# Mutating a minibinder against a Wolfebacteria DUF5667 protein

The target is a DUF5667 domain-containing protein from Candidatus Wolfebacteria.

Target sequence: MENFEKKKKQELGDYFIDAKGKVYDKHAKDWAQVEFENARNFIKKENEKLKKLDERLSAEEEFLANKVQFLMVGEFDAMKDEDVGDFVDEEKMKIKDAVLRIEAMREDLIDAKATYRAYGGEFPSLASAVDELLSRVSEALHEAEECAKDYEEEKTKVIIGEKKKTGNSRNN

Starting binder: SIIEVMKRQISEMTPEEKEEEKEKVEKKARKLIKKLAEEKGIDDPKELAKEVMKERRLRRMVIYLTLLTGNEDVLEELVSQ

Predicted complex (target, then binder):
């Protein structure tokens, strides 16, 4: 019943040529509509994904800002020296955990960028949003590293200050 | 950026909250600057200002107070007593 030539004819039946040689695709309107809706749905879904990443990154940026605020006004010199060490170690661990979460976001953003690149630049607004978030990720990672160093520096100042006082006492 | 977060947090403060935060940070900064001046034997405000900006914690405080108050002379005022 069905043969190779009938199948070819069915595939070619999607196009017609009028007397002036103009080619018509009878299904082009419906196909273009499906492609438009698919692209629109993809953009919508990816924007929701990027919005969630933005919210996660904003939470980490807030967390780091609060760590910097405590670093500024924290009463390190009112703590016992042994308590300063433990406190700094705990704060550094919390900062390290934030770094791991931000690095996971970076991997998600790199994956998204690769996906949008595979579409040949058809989604420039998505690509721009990813680049913006990647820039913020890089900044947040740098700030986290600097913040951890600053906490360690305050611990070191307390230890060195104690050694100076103890050393001076020994000279007596 | 953390600076942009701080700017947003400041913009959400009432005038009373800003004044309380300013007083808290200024008091701590003056205490630390006094300690720094004593430790290094610095009497000249210009030299003290240089040392303040070398110390990361104090530099962060100067930047934060500048954002909080809009006052470009925060460093000069802190080192001048």
């Amino acid at each position: 019943m069905e043969n190779f030539e009938k199948k070819k004819k069915q595939e070619l039946g999607d196009y017609f040529i009028d007397a002036k040689g103009k080619v018509y695709d009878k299904h082009a309107k419906d196909w273009a509509q499906v492609e438009f809706e698919n692209a629109r749905n993809f953009i919508k879904k990816e924007n929701e994904k990027l919005k969630k990443l933005d919210e996660r990154l904003s939470a980490e940026e807030e967390f780091l800002a609060n760590k910097v605020q405590f670093l500024m006004v924290g009463e390190f010199d009112a703590m016992k020296d042994e308590d300063v060490g433990d406190f700094v170690d705990e704060e550094k661990m919390k900062i390290k955990d934030a770094v791991l979460r931000i690095e996971a976001m970076r991997e998600d953003l790199i994956d998204a960028k690769a996906t949008y690149r595979a579409y040949g630049g058809e989604f420039p607004s998505l690509a721009s949003a990813v680049d913006e978030l990647l820039s913020r990720v890089s900044e947040a990672l740098h700030e986290a590293e600097e913040c951890a160093k600053d906490y360690e520096e305050e611990k070191t100042k307390v230890i060195i200050g104690e050694k100076k006082k103890t050393g001076n006492s020994r000279n007596n | 950026s953390i600076i942009e977060v701080m700017k947003r947090q400041i913009s959400e403060m009432t005038p009373e909250e800003k004044e309380e935060e300013k007083e808290k940070v200024e008091k701590k900064a003056r205490k630390l600057i006094k300690k720094l001046a004593e430790e290094k034997g610095i009497d000249d405000p210009k030299e003290l200002a240089k040392e303040v900006m070398k110390e990361r914690r104090l530099r962060r405080m100067v930047i934060y107070l500048t954002l909080l108050t809009g006052n470009e002379d925060v460093l000069e005022e802190l080192v001048s007593q």

Every structure and effect on binding described here is a computational prediction, not a measurement.

## Ile2 to Val, Met6 to Gly, Tyr64 to Phe

Problem: Is this variant predicted to bind less well than the running best, our starting design?

Solution: Yes, less well, so it is dropped. Originally, Ile2 and Met6 on the binder's first helix touch target Val68, while Tyr64 rests on target Met72. The variant has no reliable pose. Glycine removes a side chain and tends to loosen helices, but any of these mutations could be responsible.

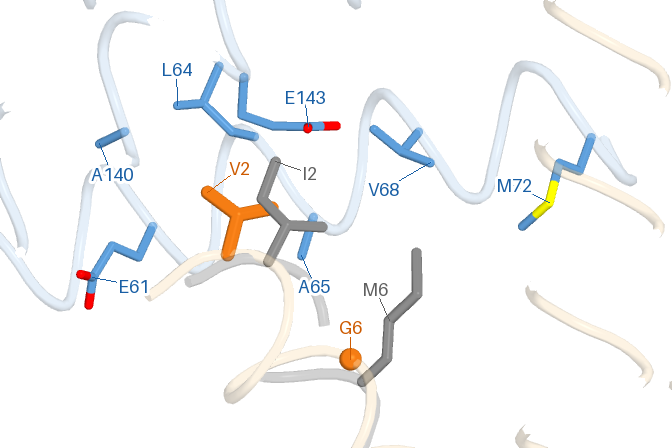
Ile2 to Val and Met6 to Gly near target Leu64, Ala65 and Val68, with old side chains gray, new ones orange and target residues blue. Each close-up shows one of several predicted models, with close polar atoms joined by dashes; a bond that most other predictions lack is treated as absent in the text.

## Ile2 to Ser, Val5 to Leu, Glu55 to Gln

Problem: Any predicted binding penalty from these mutations?

Solution: Yes, a large one, and the model cannot place the binder confidently. Ile2 normally covers target Leu64, Ala65 and Val68, a greasy patch that small, polar serine probably suits poorly. Leucine also adds bulk where Val5 meets target Ala65, and glutamine cannot keep Glu55's salt bridge to target Lys157.

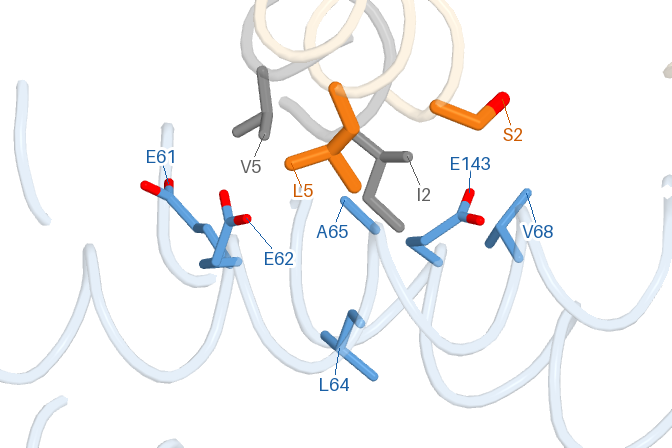
Val5 to Leu and Ile2 to Ser beside target Glu61, Ala65 and Val68.

## Met6 to Glu, Arg8 to Tyr, Glu55 to Arg

Problem: What's the predicted effect on binding?

Solution: Negative, strongly so, with no dependable pose. Glutamate puts charge where Met6 touches target Val68, and replacing Arg8 and Glu55 removes the charges that pair with target Glu62 and Lys157. Each could plausibly hurt.

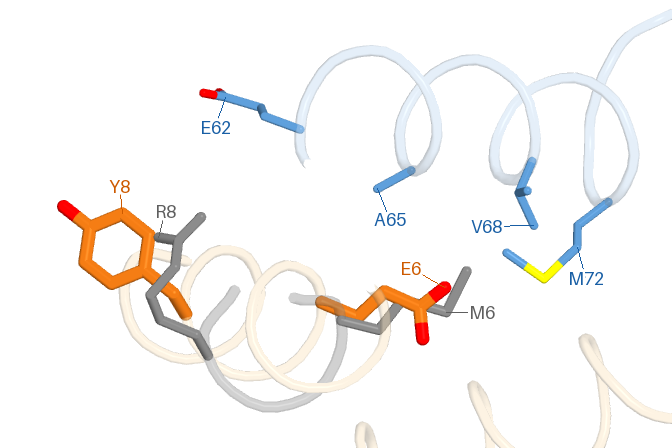
Met6 to Glu and Arg8 to Tyr near target Glu62 and Val68.

## Arg57 to Tyr

Problem: Do the predictions say to prioritize this mutation?

Solution: Not particularly; predicted binding is about the same, so it isn't kept. Arg57, on the binder's fourth helix, hydrogen-bonds to the target backbone at Leu71, Met72 and Gly74 and pairs with Glu154. Tyrosine hydrogen-bonds to Leu71 and Glu154 and lies against Leu71 and Asp150. A positive charge seems optional here.

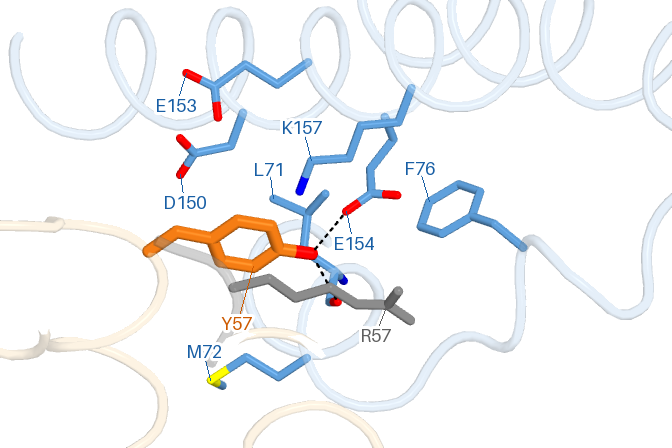
Arg57 to Tyr among target Leu71, Met72, Asp150 and Glu154.

## Ile2 to Val, Arg57 to Ile, Tyr64 to Met

Problem: Does this combination leave predicted binding unchanged?

Solution: Yes, essentially, and the running best stays. Val2 loses target Val68 but keeps Leu64 and Ala65, while Met64 still touches target Met72. Ile57 gives up arginine's polar bonds and rests on target Leu71 and Asp150, suggesting that nonpolar contact can serve there.

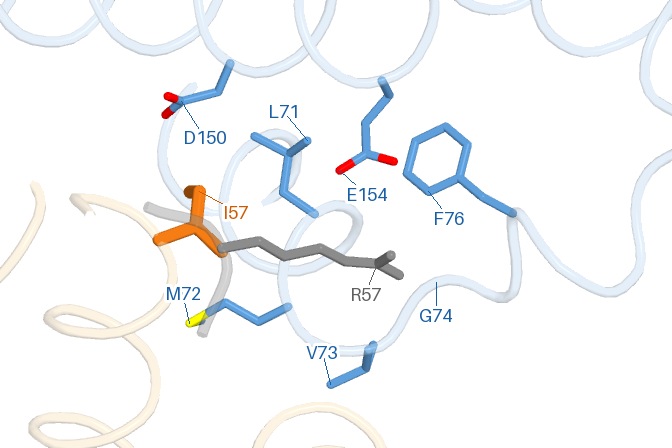
Arg57 to Ile near target Leu71 and Asp150.

## Ile2 to Leu, Glu4 to Arg, Lys31 to Glu

Problem: Is this variant expected to bind less well than the running best?

Solution: No, about as well, though it isn't adopted. Leu2 retains most of isoleucine's contacts. Position 4, previously unengaged, gains a salt bridge to target Glu61 but also approaches positive Arg136. Position 31 swaps attraction to target Asp77 for like-charge proximity. These gains and losses may cancel.

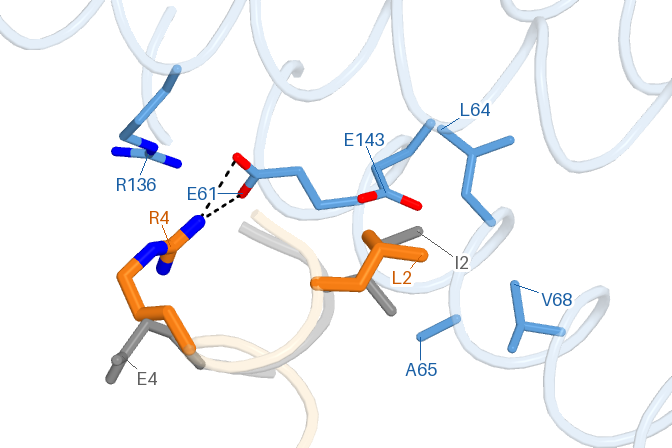
Ile2 to Leu and Glu4 to Arg near target Glu61, Leu64 and Arg136.

## Ile2 to Val, Lys18 to Arg, Lys28 to Arg

Problem: Do these mutations carry a predicted binding penalty?

Solution: None, and no bonus either, so the running best stands. Val2 covers less of the target, and position 18 makes no lasting contact either way. On the binder's second helix, Arg28 keeps lysine's bridge to target Asp77, trades Glu75 for Glu154 and hydrogen-bonds to Leu71's backbone. Meanwhile, binder Arg57 loses its hold on target Met72 and Gly74, perhaps offsetting any gain.

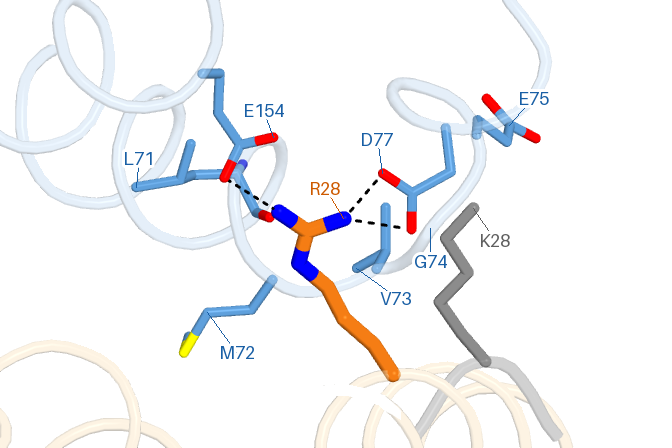
Lys28 to Arg near target Leu71, Asp77 and Glu154.

## Tyr64 to Met

Problem: How does this mutation affect predicted binding?

Solution: Negatively, and the pose becomes uncertain. Tyrosine's rigid ring may cover target Met72 better than a flexible methionine does. Yet this same mutation is tolerated alongside Val2 and Ile57, so its cost seems to depend on context, for reasons the contacts don't reveal.

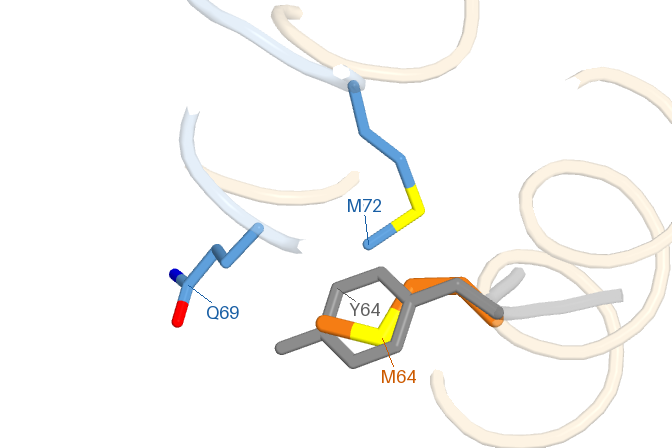
Tyr64 to Met beside target Gln69 and Met72.

## Ser1 to Gly

Problem: Should I prioritize this mutation, going by the predictions?

Solution: There's no particular reason to; predicted binding holds steady, and serine stays. Both residues only graze target Glu61 and Glu139 from the binder's tip, so the side chain probably contributes little.

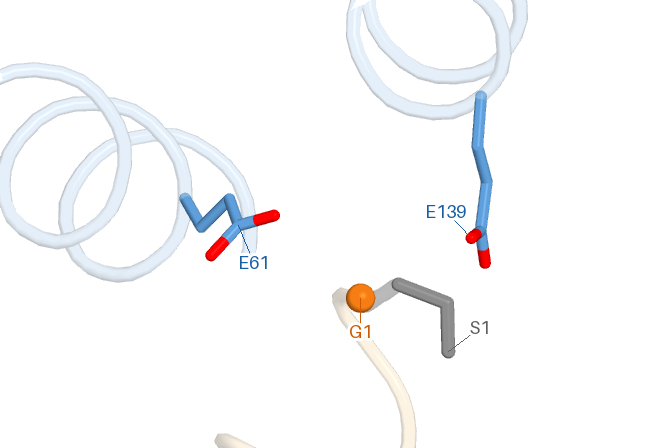
Ser1 to Gly near target Glu61 and Glu139.

## Gln9 to Leu, Val25 to Thr, Arg60 to Tyr

Problem: Is predicted binding unchanged by these mutations?

Solution: No, it falls sharply, leaving no trustworthy pose. Leucine cannot make Gln9's hydrogen bond to target Glu62, and threonine adds polarity where Val25 meets target Val73. Arg60 lies across target Val68 and Met72 and pairs with Asp150; a broad ring might fit badly there. The effects can't be separated.

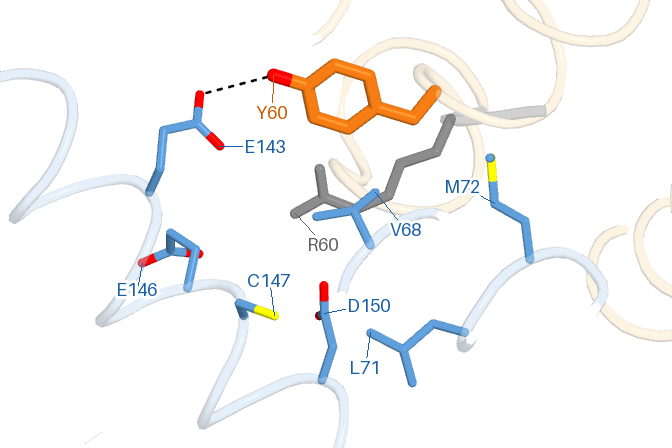
Arg60 to Tyr among target Val68, Met72 and Asp150.

## Ile2 to Tyr, Arg8 to Trp, Lys28 to Ile

Problem: Does the model have this variant binding less well than the running best?

Solution: Yes, far less well, with no convincing placement. The binder loses the positive charges that pair with target Glu62, Glu75 and Asp77, a likely cost against so acidic a surface. Tyrosine may also be too bulky for Ile2's spot beside target Ala65.

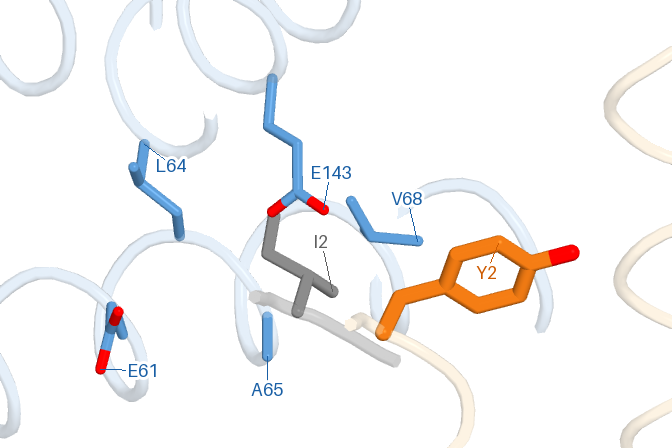
Ile2 to Tyr near target Leu64, Ala65 and Val68.

## Gln9 to Tyr

Problem: Any computed binding penalty from this mutation?

Solution: None, but no bonus, so it is set aside. Tyrosine preserves glutamine's hydrogen bond to target Glu62, adds another to Asn66 and leans on Ala65. Elsewhere, salt bridges to target Glu75 and Lys157 disappear, which may explain why the new contacts bring no net gain.

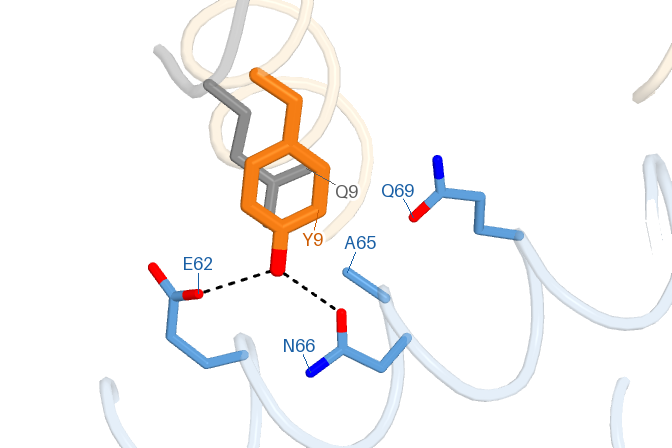
Gln9 to Tyr beside target Glu62, Ala65 and Asn66.

## Met6 to Leu, Arg56 to His, Met61 to Ala

Problem: What's the predicted effect on binding?

Solution: Positive, and this variant becomes the running best. Leu6 touches target Ala65 instead of Val68. His56 gives up arginine's bridges to target Glu146 and Asp150, hydrogen-bonding to Glu143 and resting on Glu146. Ala61 only brushes target Met72, which binder Val25 now reaches. Smaller side chains may let the helices settle better, though no single mutation can take the credit.

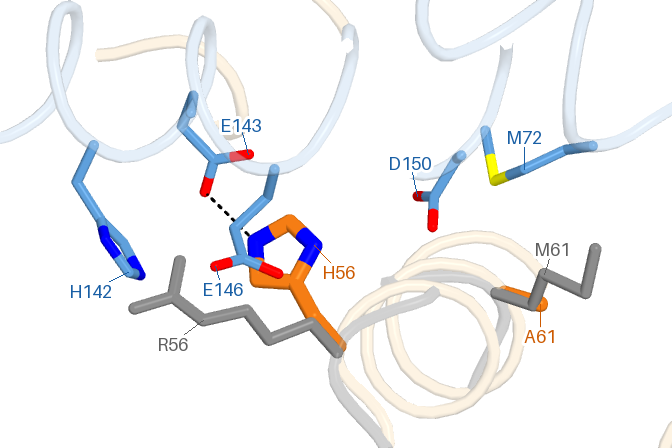
Arg56 to His and Met61 to Ala near target Met72, Glu143 and Glu146, with the old binder laid onto the new pose.

## Ser1 to Tyr, Arg8 to Leu, Tyr64 to Glu

Problem: Do the predictions make this variant a priority?

Solution: No, skip it; predicted binding drops steeply and the pose is unresolved. Leucine cannot form Arg8's bridge to target Glu62, and glutamate puts charge where Tyr64 covers nonpolar target Met72. Ser1 bonds to target Glu61 through its backbone, so that substitution is harder to judge.

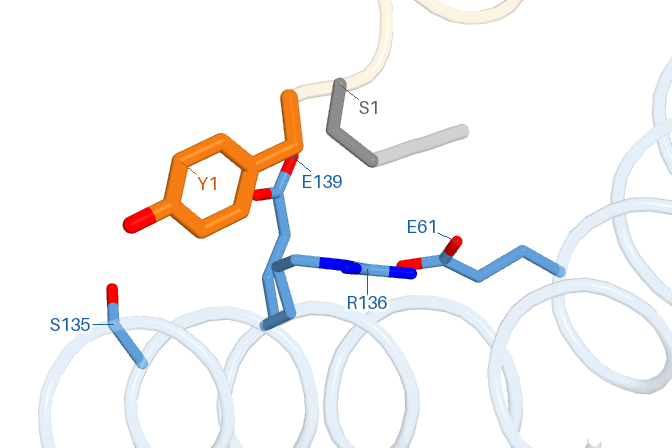
Ser1 to Tyr near target Glu61 and Glu139, with the variant laid onto the earlier design's pose.

## Ile2 to Tyr, Lys24 to Tyr, Lys31 to Phe

Problem: Do these mutations leave predicted binding unchanged?

Solution: No, it goes far down, and no reliable complex emerges. In the running best, Lys24 rests on target Val73 and pairs with Glu75, while Lys31 only skims Asp77. Aromatic rings remove those charges, and tyrosine at position 2 may again crowd the patch around target Ala65.

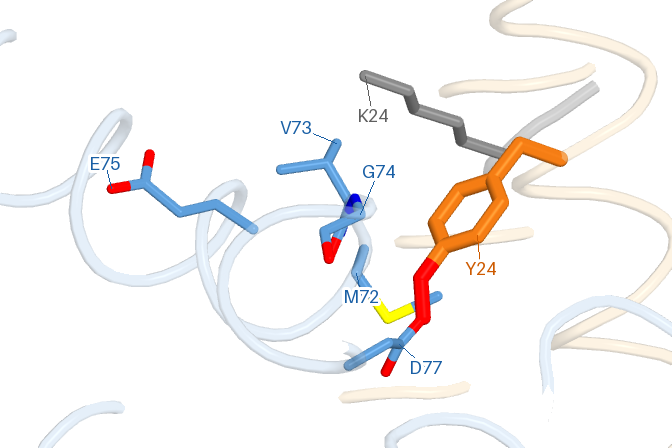
Lys24 to Tyr near target Val73 and Glu75.

## Gln9 to Arg

Problem: Is this variant predicted to bind less well than the running best?

Solution: No, it is predicted to bind better and becomes the running best. Glutamine hydrogen-bonds to target Glu62 and Asn66. Arginine keeps both partners, forms a salt bridge with Glu62 and reaches target Gln69, which binder Tyr64 now also hydrogen-bonds to. Leu6 loses its contact with target Ala65. Charge combined with reach probably explains the gain, since uncharged tyrosine brings none in the earlier background.

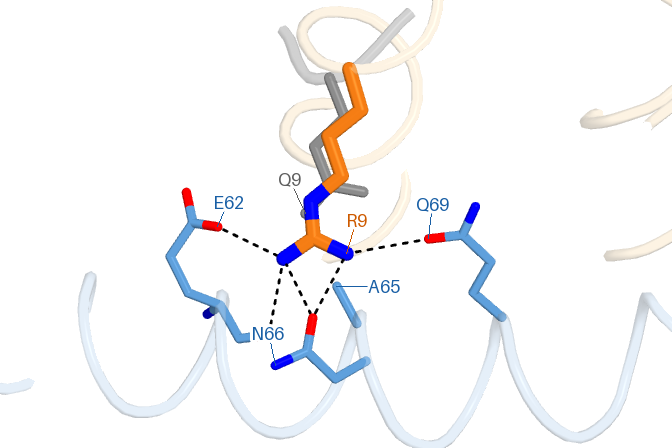
Gln9 to Arg beside target Glu62, Asn66 and Gln69.

## Lys28 to Arg, Arg57 to Leu, Arg60 to Leu

Problem: Is a binding penalty expected from these mutations?

Solution: None; the prediction is a bonus, and all three are kept. Arg28 retains lysine's bridges to target Asp77 and Glu154 and adds packing on Met72. Leu57 abandons bridges to target Glu153 and Glu154, escapes nearby positive Lys157 and settles on Leu71. Leu60 drops a bridge to target Glu143 but stays on Val68. The leucines may suit this nonpolar stripe while Arg28 serves its acidic edge, though their separate contributions are unknown.

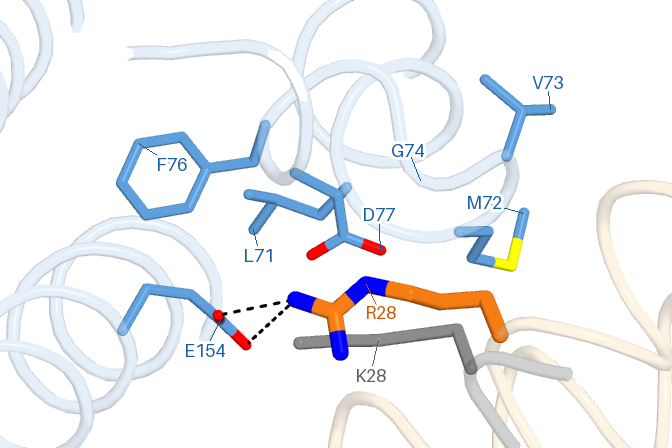
Lys28 to Arg near target Met72, Asp77 and Glu154.

## What this target wants from a binder

That last variant is the overall best, with a confidently modelled interface and far better predicted binding than the start. It carries Leu6, Arg9, Arg28, His56, Leu57, Leu60 and Ala61.

Final binder: SIIEVLKRRISEMTPEEKEEEKEKVEKRARKLIKKLAEEKGIDDPKELAKEVMKEHLLRLAVIYLTLLTGNEDVLEELVSQ

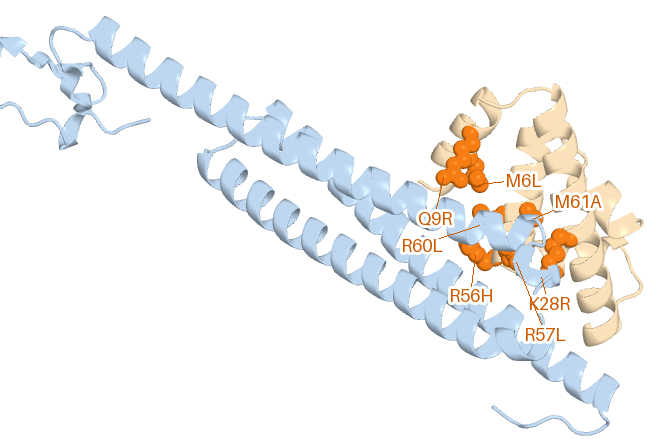
The final complex, with the target pale blue, the binder pale orange and side chains that differ from the start as orange spheres.

The predictions favor modestly sized nonpolar side chains along the target's stripe from Leu64 to Val73, supplied by binder Ile2, Val5, Val25, Leu57, Leu60 and Ala61. Binder Tyr64 adds a ring against target Met72 and a hydrogen bond to Gln69.

Around that stripe, they favor long, positive side chains: binder Arg8 and Arg9 for target Glu62, and Arg28 for target Asp77 and Glu154. Binder His56 hydrogen-bonds to target Glu143 and Asp150. Only Arg9 shows a predicted gain on its own.

The predictions argue against serine or tyrosine at binder position 2, glycine or glutamate at 6, uncharged residues at 8 or 28, and replacing Tyr64, though most of these warnings come from combined mutations. They also discourage chasing every salt bridge: predicted binding improves in variants that give up the arginines at 56, 57 and 60.